The target was a TetR-family transcriptional regulator from Micromonospora, and the sequence used may represent a single domain. Its site combined nonpolar and polar side chains from several helices and neighbouring loops.

Target sequence: MSTSSVATGPLRRVPVQGRSVARVQRMLDACADLVDEVGYDGLTTTLLAERAEVAIGSVYQFFPDKRAIVQAVTLRNMEAYLQRLSRRFEREEFAHWSDAVDAGIDEYISMHRTVPGFRTLHFGDVVDLRLLDETRDNNSVIAEQLTRVLVERFTELDPVKLRFALEIAVEAADSLIKLAFRRDTDGDERVLREARTLVREYLHSHVDG

Starting 72-residue minibinder: MDLEEAVKKFREAAEKDLEKTKEFLKKLRKKIQEKEESNDGSDEDDELLEELRIYFIVLFQLFQSAVQKRRQ

Predicted starting complex, target first:
Amino acid sequence: MSTSSVATGPLRRVPVQGRSVARVQRMLDACADLVDEVGYDGLTTTLLAERAEVAIGSVYQFFPDKRAIVQAVTLRNMEAYLQRLSRRFEREEFAHWSDAVDAGIDEYISMHRTVPGFRTLHFGDVVDLRLLDETRDNNSVIAEQLTRVLVERFTELDPVKLRFALEIAVEAADSLIKLAFRRDTDGDERVLREARTLVREYLHSHVDG
Amino acid sequence: MDLEEAVKKFREAAEKDLEKTKEFLKKLRKKIQEKEESNDGSDEDDELLEELRIYFIVLFQLFQSAVQKRRQ
């Protein structure tokens, strides 16, 4: 494995070492699985160390407490969602901007169904709302990225109107998708259909008008 | 340097200058994004990129913890 140091600021070299990274990956994966099994309140660093097959001291070397581990898993999950969205928009062509919005909803629902810890961690007060940017909540960052992608592809859209409408729509979709997965671990299909309808109708009324 | 060593040095740097460590993290995130865009899809590129993401995630949480302690 070739290591390339990316160093700026106070750390002049940032080498990548596979062994320590692998231990952290096991910790994050163990955390994601455990929160689905026992919830945040049931999670302990002792249980995590046991599941991840690492020494407890190794856990504390990287994470001061269980909240930090959960935030790390959540950040990983949110970055994964944004990357899935970006890749999907690169690979697919959409006849209408609303089809692209539907695809974004599909990816978000897929994250709830398939990514360990995503459903459980997303619902509580545990997750810091400002993981992606210190000055804005996570849903506002998502709405901004969606706006940027859409206006690049659909030049008829007004970026100011779209940004605000998407901020509202993302909050609404997030809330309703949470409800769907609270009712059914695979997502209550009736609630999911209503979430899509509500977002589509809202955006149509505020973006096309 | 391994991740354990980098964590120790990052903690020390964060105690001295939170704004400088914040700027370092911003630059690191940007470098990761640039590498994602140029990723050739090879297993080696994907593995390196994932290791960089883990590195960022760990350091970011240490930064956030340091910010919270400062506010107390």
């Amino acid at each position: 494995m070739s290591t390339s140091s990316v160093a700026t600021g106070p750390l002049r070299r940032v080498p990548v070492q596979g062994r320590s990274v692998a231990r952290v990956q096991r910790m994050l994966d163990a955390c994601a699985d455990l929160v689905d099994e026992v919830g945040y309140d049931g999670l302990t660093t002792t249980l995590l160390a046991e599941r991840a097959e690492v020494a407890i001291g190794s856990v504390y070397q990287f994470f001061p407490d269980k909240r930090a581990i959960v935030q790390a898993v959540t950040l990983r999950n949110m970055e994964a969602y944004l990357q899935r969205l970006s890749r999907r928009f690169e690979r697919e062509e959409f006849a209408h901007w609303s089809d692209a919005v539907d695809a974004g909803i599909d990816e978000y629902i897929s994250m709830h169904r398939t990514v360990p810890g995503f459903r459980t961690l997303h619902f509580g007060d545990v997750v810091d709302l400002r993981l992606l940017d210190e000055t804005r909540d996570n849903n506002s960052v998502i709405a901004e990225q969606l706006t940027r992608v859409l206006v690049e592809r659909f030049t008829e859209l007004d970026p100011v109107k779209l940004r605000f409408a998407l901020e509202i729509a993302v909050e609404a979709a997030d809330s309703l998708i949470k409800l769907a997965f609270r009712r059914d671990t695979d997502g209550d299909e009736r609630v999911l259909r209503e979430a899509r309808t509500l977002v589509r109708e809202y955006l149509h009324s505020h973006v096309d008008g | 340097m391994d991740l354990e060593e980098a964590v120790k040095k990052f903690r020390e740097a964060a105690e001295k200058d939170l704004e400088k460590t914040k700027e370092f993290l911003k630059k690191l995130r940007k470098k990761i994004q640039e590498k994602e865009e140029s990723n050739d899809g090879s297993d080696e590129d994907d593995e390196l990129l994932e290791e960089l993401r883990i590195y960022f995630i760990v350091l970011f949480q240490l930064f956030q913890s340091a910010v919270q302690k400062r506010r107390q």

All structures and effects on binding were computed by a structure prediction model rather than measured. Each candidate was made from, and compared with, the best design so far, termed the template.

## Candidate 1

Given Leu3Ala, the model expected diminished binding. In binder helix 1, Leu3 had packed against target Ser20, Val21, Val24 and Phe62. Alanine formed a backbone hydrogen bond to Ser20 and still touched Phe62, but lost both valines as the pose shifted, probably leaving this nonpolar patch underfilled.

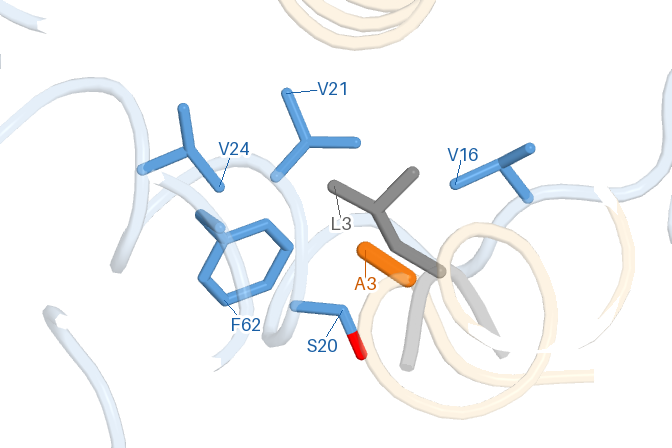
Leu3Ala beside target Ser20, Val21, Val24 and Phe62, with the old side chain gray, the new one orange and target residues blue. Dashes in these pictures mark polar contacts in a single prediction; the description keeps to bonds found in a majority of the models.

## Candidate 2

Following Leu59Pro, the binder was predicted to bind far less tightly. Leu59 had made no persistent target contact, and the variant could not be placed with confidence. Proline lacks a backbone amide hydrogen and probably disrupted binder helix 3, which supplied much of the interface.

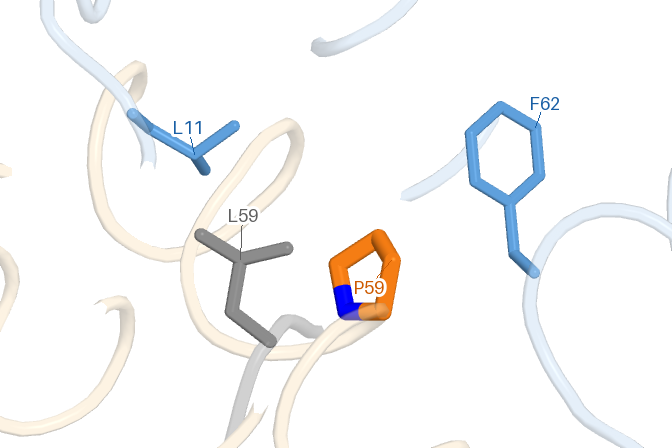
Leu59Pro, overlaid on the earlier pose, near target Leu11 and Phe62.

## Candidate 3

For Arg53Val, predicted affinity was far lower than the template's. Arg53, in helix 3, had packed against and hydrogen-bonded to target Gln83; the variant had no reliable pose. Valine's short reach, lack of a polar group and modest helix propensity may all have contributed.

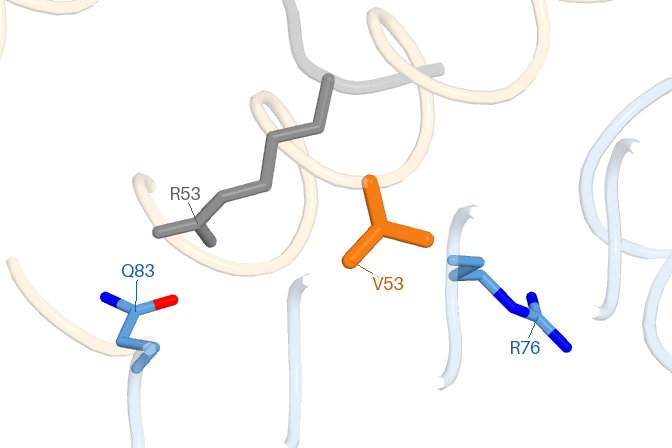
Arg53Val, overlaid on the earlier pose, near target Arg76 and Gln83.

## Candidate 4

Given Ile54Thr, the model expected improved binding. Ile54, in helix 3, had packed against target Val21, Val24 and Gln25. Threonine retained the valine contacts and hydrogen-bonded to Gln25, suggesting that its methyl and hydroxyl groups suited this boundary between nonpolar and polar surface. The shifted pose also brought binder Lys22, Leu25 and Phe56 onto target Leu132, although Lys22 lost its salt bridge to target Glu134. This candidate became the template.

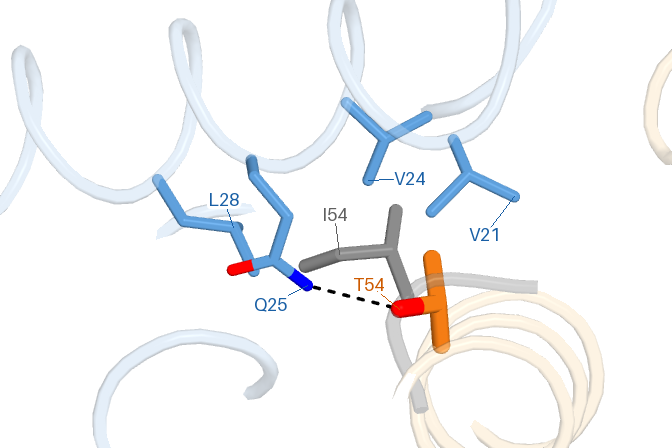
Ile54Thr with target Val21, Val24, Gln25 and Leu28.

## Candidate 5

Following Tyr55Trp/Gln61Met, the binder was predicted to bind more tightly. Both positions lay in helix 3. Residue 55 only grazed target Val21 before and after. Binder Gln61 had contacted target Gln71 and Ala72, whereas methionine also reached Phe63, Ala68 and Leu75, and the pose shifted. A flexible nonpolar chain plausibly suited this largely hydrophobic surface, but neither substitution was tested alone. Both were carried forward.

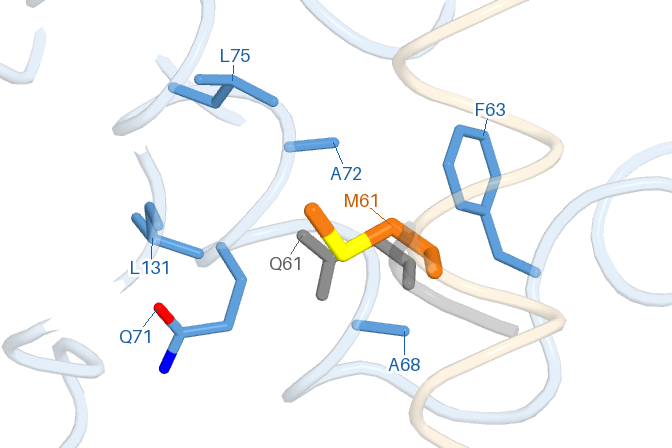
Gln61Met with target Phe63, Ala68, Gln71, Ala72, Leu75 and Leu131.

## Candidate 6

For Leu62Trp, predicted affinity was higher than the template's. Leu62, in helix 3, had only skimmed target Phe62 and Pro64. Tryptophan packed against target Phe62, Phe63 and Pro64 and hydrogen-bonded to the Phe62 backbone. Its broad indole ring, which carries an NH donor, apparently outweighed the contacts that binder Leu3, Val7 and Arg11 lost as the pose shifted. The substitution entered the template.

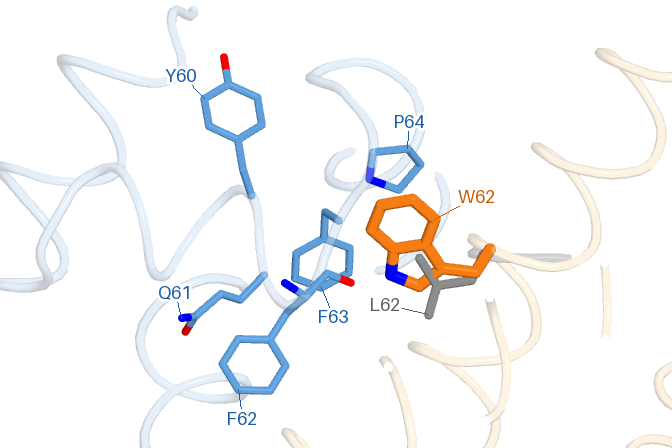
Leu62Trp with target Tyr60, Gln61, Phe62, Phe63 and Pro64.

## Candidate 7

Given Ser65His, the model expected essentially unaltered binding. Late in helix 3, either side chain rested against target Pro64, so the larger imidazole found no new partner despite a shift in pose. Ser65 was retained.

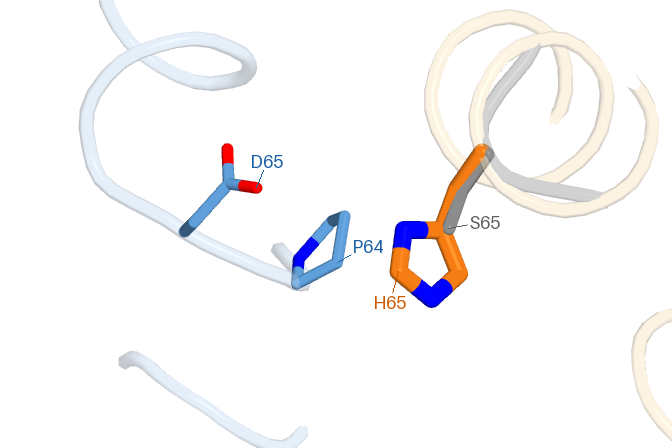
Ser65His with target Pro64 and Asp65.

## Candidate 8

Following Met61Leu, the binder was predicted to bind about as tightly as the template. Like methionine, leucine packed against target Phe63, Ala68, Gln71 and Ala72, while contacts elsewhere were exchanged. Either medium-sized nonpolar residue appeared adequate, and Met61 stayed.

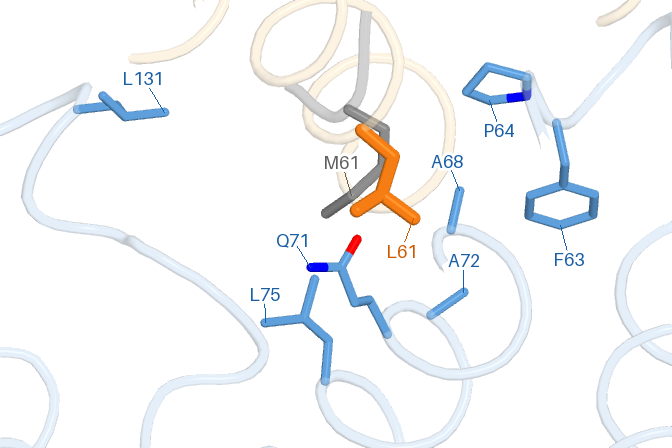
Met61Leu with target Phe63, Ala68, Gln71, Ala72 and Leu75.

## Candidate 9

For Phe56Tyr, predicted affinity was similar to the template's. Both rings packed against target Leu75 from helix 3, and the added hydroxyl gained no target hydrogen bond. The substitution was not adopted.

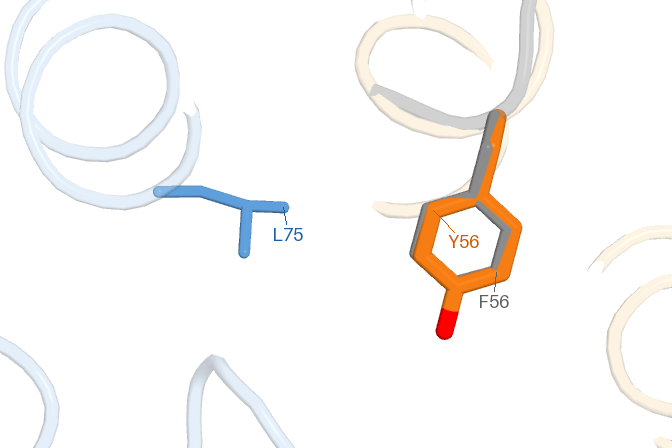
Phe56Tyr with target Leu75.

## Candidate 10

Given Phe60Met, the model expected little change in binding. Phe60, in helix 3, had contacted target Leu131; methionine extended along that loop to Val127, Leu129 and Leu132 as well. The shifted pose lost the salt bridge from binder Lys22 to target Glu134 and the hydrogen bond from binder Arg29 to the target Leu132 backbone, possibly offsetting the added packing. Phe60 was kept.

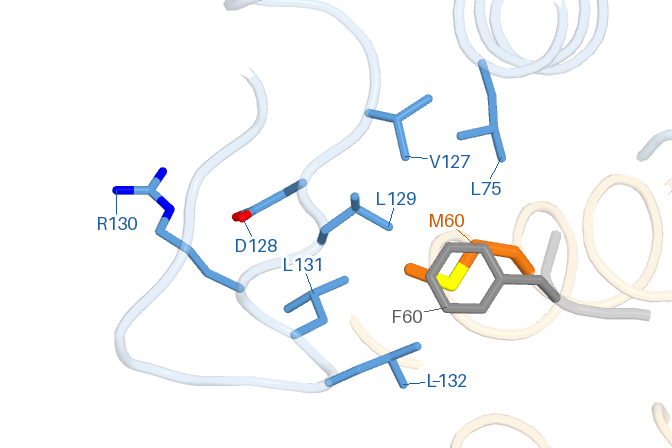
Phe60Met with target Leu75 and the loop from Val127 to Leu132.

## Candidate 11

Following Glu51Ser/Phe60Met, the binder was predicted to bind about as tightly as before. In helix 3, Glu51 had packed against target Val16 and Val21, whereas serine hydrogen-bonded to the backbone of Pro15 and Val16. Met60 contacted target Val127 and Leu132 in place of Leu131. As Phe60Met alone had been neutral, trading packing for hydrogen bonds at position 51 appeared roughly neutral too. Neither substitution was kept.

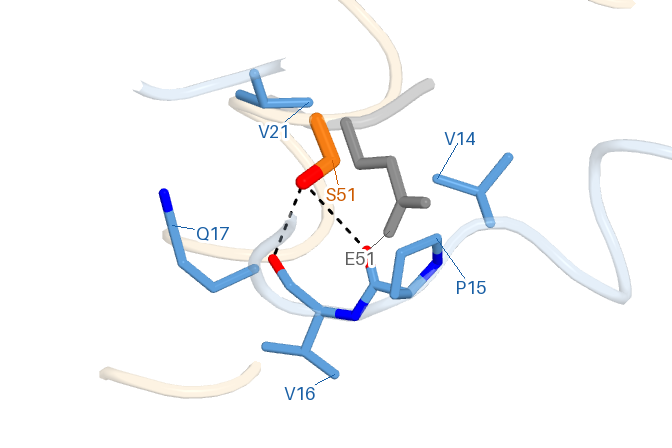
Glu51Ser with target Val14, Pro15, Val16, Gln17 and Val21.

## Candidate 12

For Glu50Gln/Ile57Val, predicted affinity was comparable to the template's. In helix 3, glutamine packed against target Gln25, which Glu50 had only brushed. The shorter Val57 kept target Ala72 and Leu75 but lost Arg76. The effects may have cancelled, or each may have been small. The template was unchanged.

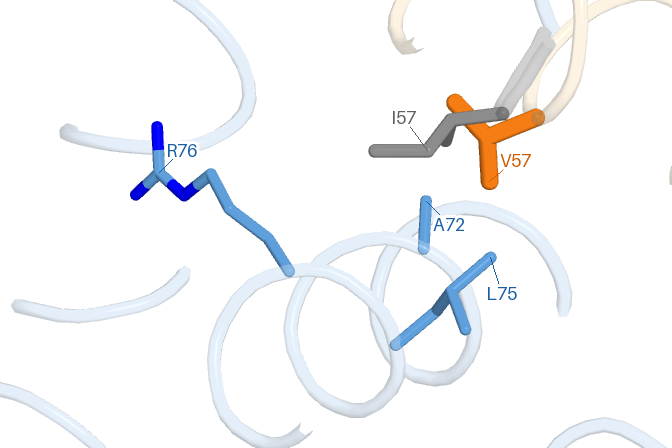
Ile57Val with target Ala72, Leu75 and Arg76.

## Candidate 13

Given Phe60Met/Ser65His, the model expected much the same binding. Residue 60 exchanged target Leu131 for Leu75, while residue 65 remained on target Pro64. Methionine's differing partners across candidates suggested that it had no single preferred niche. These individually neutral substitutions brought no joint benefit and were set aside.

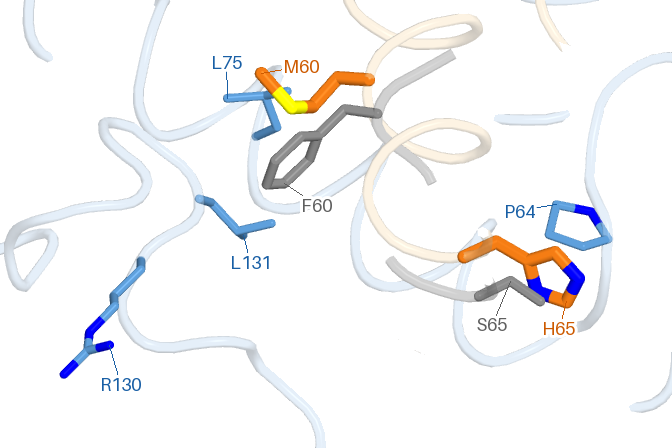
Phe60Met/Ser65His with target Pro64, Leu75, Arg130 and Leu131.

## Candidate 14

Following Trp62Ile, the binder was predicted to bind less tightly. Isoleucine made only marginal contact with target Phe62, forfeiting the backbone hydrogen bond and the packing against Phe62, Phe63 and Pro64. Binder Leu3, Val7 and Arg11 regained contacts in the shifted pose, apparently without compensating. As with leucine, a smaller aliphatic side chain seemed unable to match the indole, and Trp62 remained.

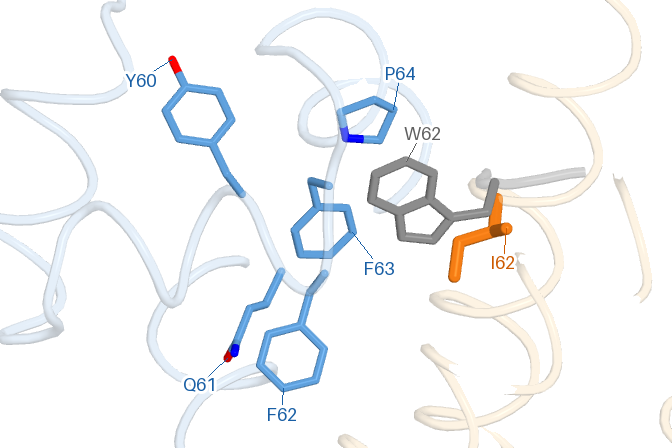
Trp62Ile with target Tyr60, Gln61, Phe62, Phe63 and Pro64.

## Candidate 15

For Asn39Phe, predicted affinity was close to the template's. Asn39, in the loop between binder helices 2 and 3, had no lasting target contact. Phenylalanine packed against target Arg87, but this peripheral contact seemed to add little and the substitution was not retained.

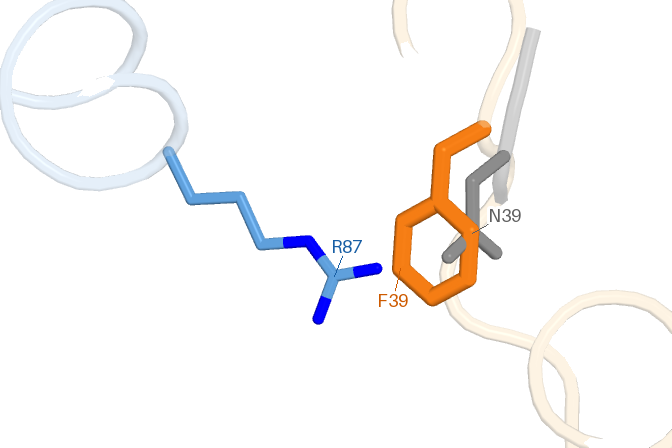
Asn39Phe with target Arg87.

## Candidate 16

Given Arg29Lys/Glu50Ile, the model expected largely unaltered binding. Arg29, in helix 2, had hydrogen-bonded to the backbone of target Leu131 and Leu132 and packed against Leu132; lysine kept only the bond to Leu132. Residue 50 moved from slight contact with target Gln25 to slight contact with Val21. The reduced network appeared tolerable in this pairing, and neither substitution was adopted.

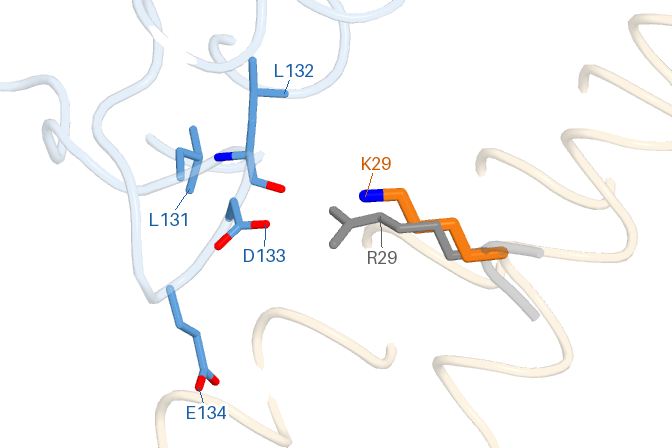
Arg29Lys with target Leu131, Leu132, Asp133 and Glu134.

## Final design and target preferences

The best design was candidate 6, which carried Ile54Thr/Tyr55Trp/Gln61Met/Leu62Trp. Its interface was modelled with confidence, and it was predicted to bind far better than the starting design.

Final sequence: MDLEEAVKKFREAAEKDLEKTKEFLKKLRKKIQEKEESNDGSDEDDELLEELRTWFIVLFMWFQSAVQKRRQ

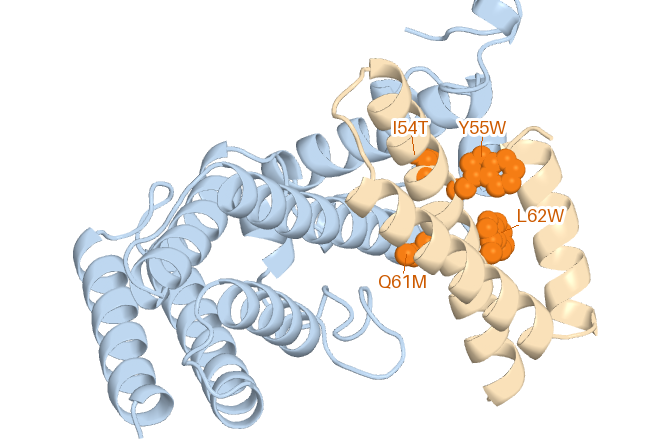
The final complex, with the target pale blue, the binder pale orange and side chains that differ from the start as orange spheres.

The predictions favored an interface carried by an intact helix 3. At binder position 54, they preferred threonine, which packed against target Val21 and Val24 while hydrogen-bonding to Gln25. At position 62, they preferred a large aromatic donor, tryptophan, against target Phe62, Phe63 and Pro64. Methionine and leucine served comparably at position 61, facing target Phe63, Ala68, Gln71 and Ala72, although the gain over glutamine was never separated from Tyr55Trp. Nonpolar binder residues 56, 57, 58 and 60 completed this face.

On the flanks, binder Leu3 packed against target Phe62, and salt bridges joined binder Glu4 to target Arg23 and binder Lys22 and Lys26 to target Glu134. Binder Arg29 engaged the backbone of the target's Leu131 and Leu132. The substitutions tried at binder positions 29, 39, 50, 51, 56, 57, 60 and 65, some only in pairs, offered no clear predicted gain, even where they added contacts. The predictions disfavored alanine at position 3, leucine or isoleucine in place of Trp62 and, most strongly, valine at position 53 or proline at position 59 within the binding helix.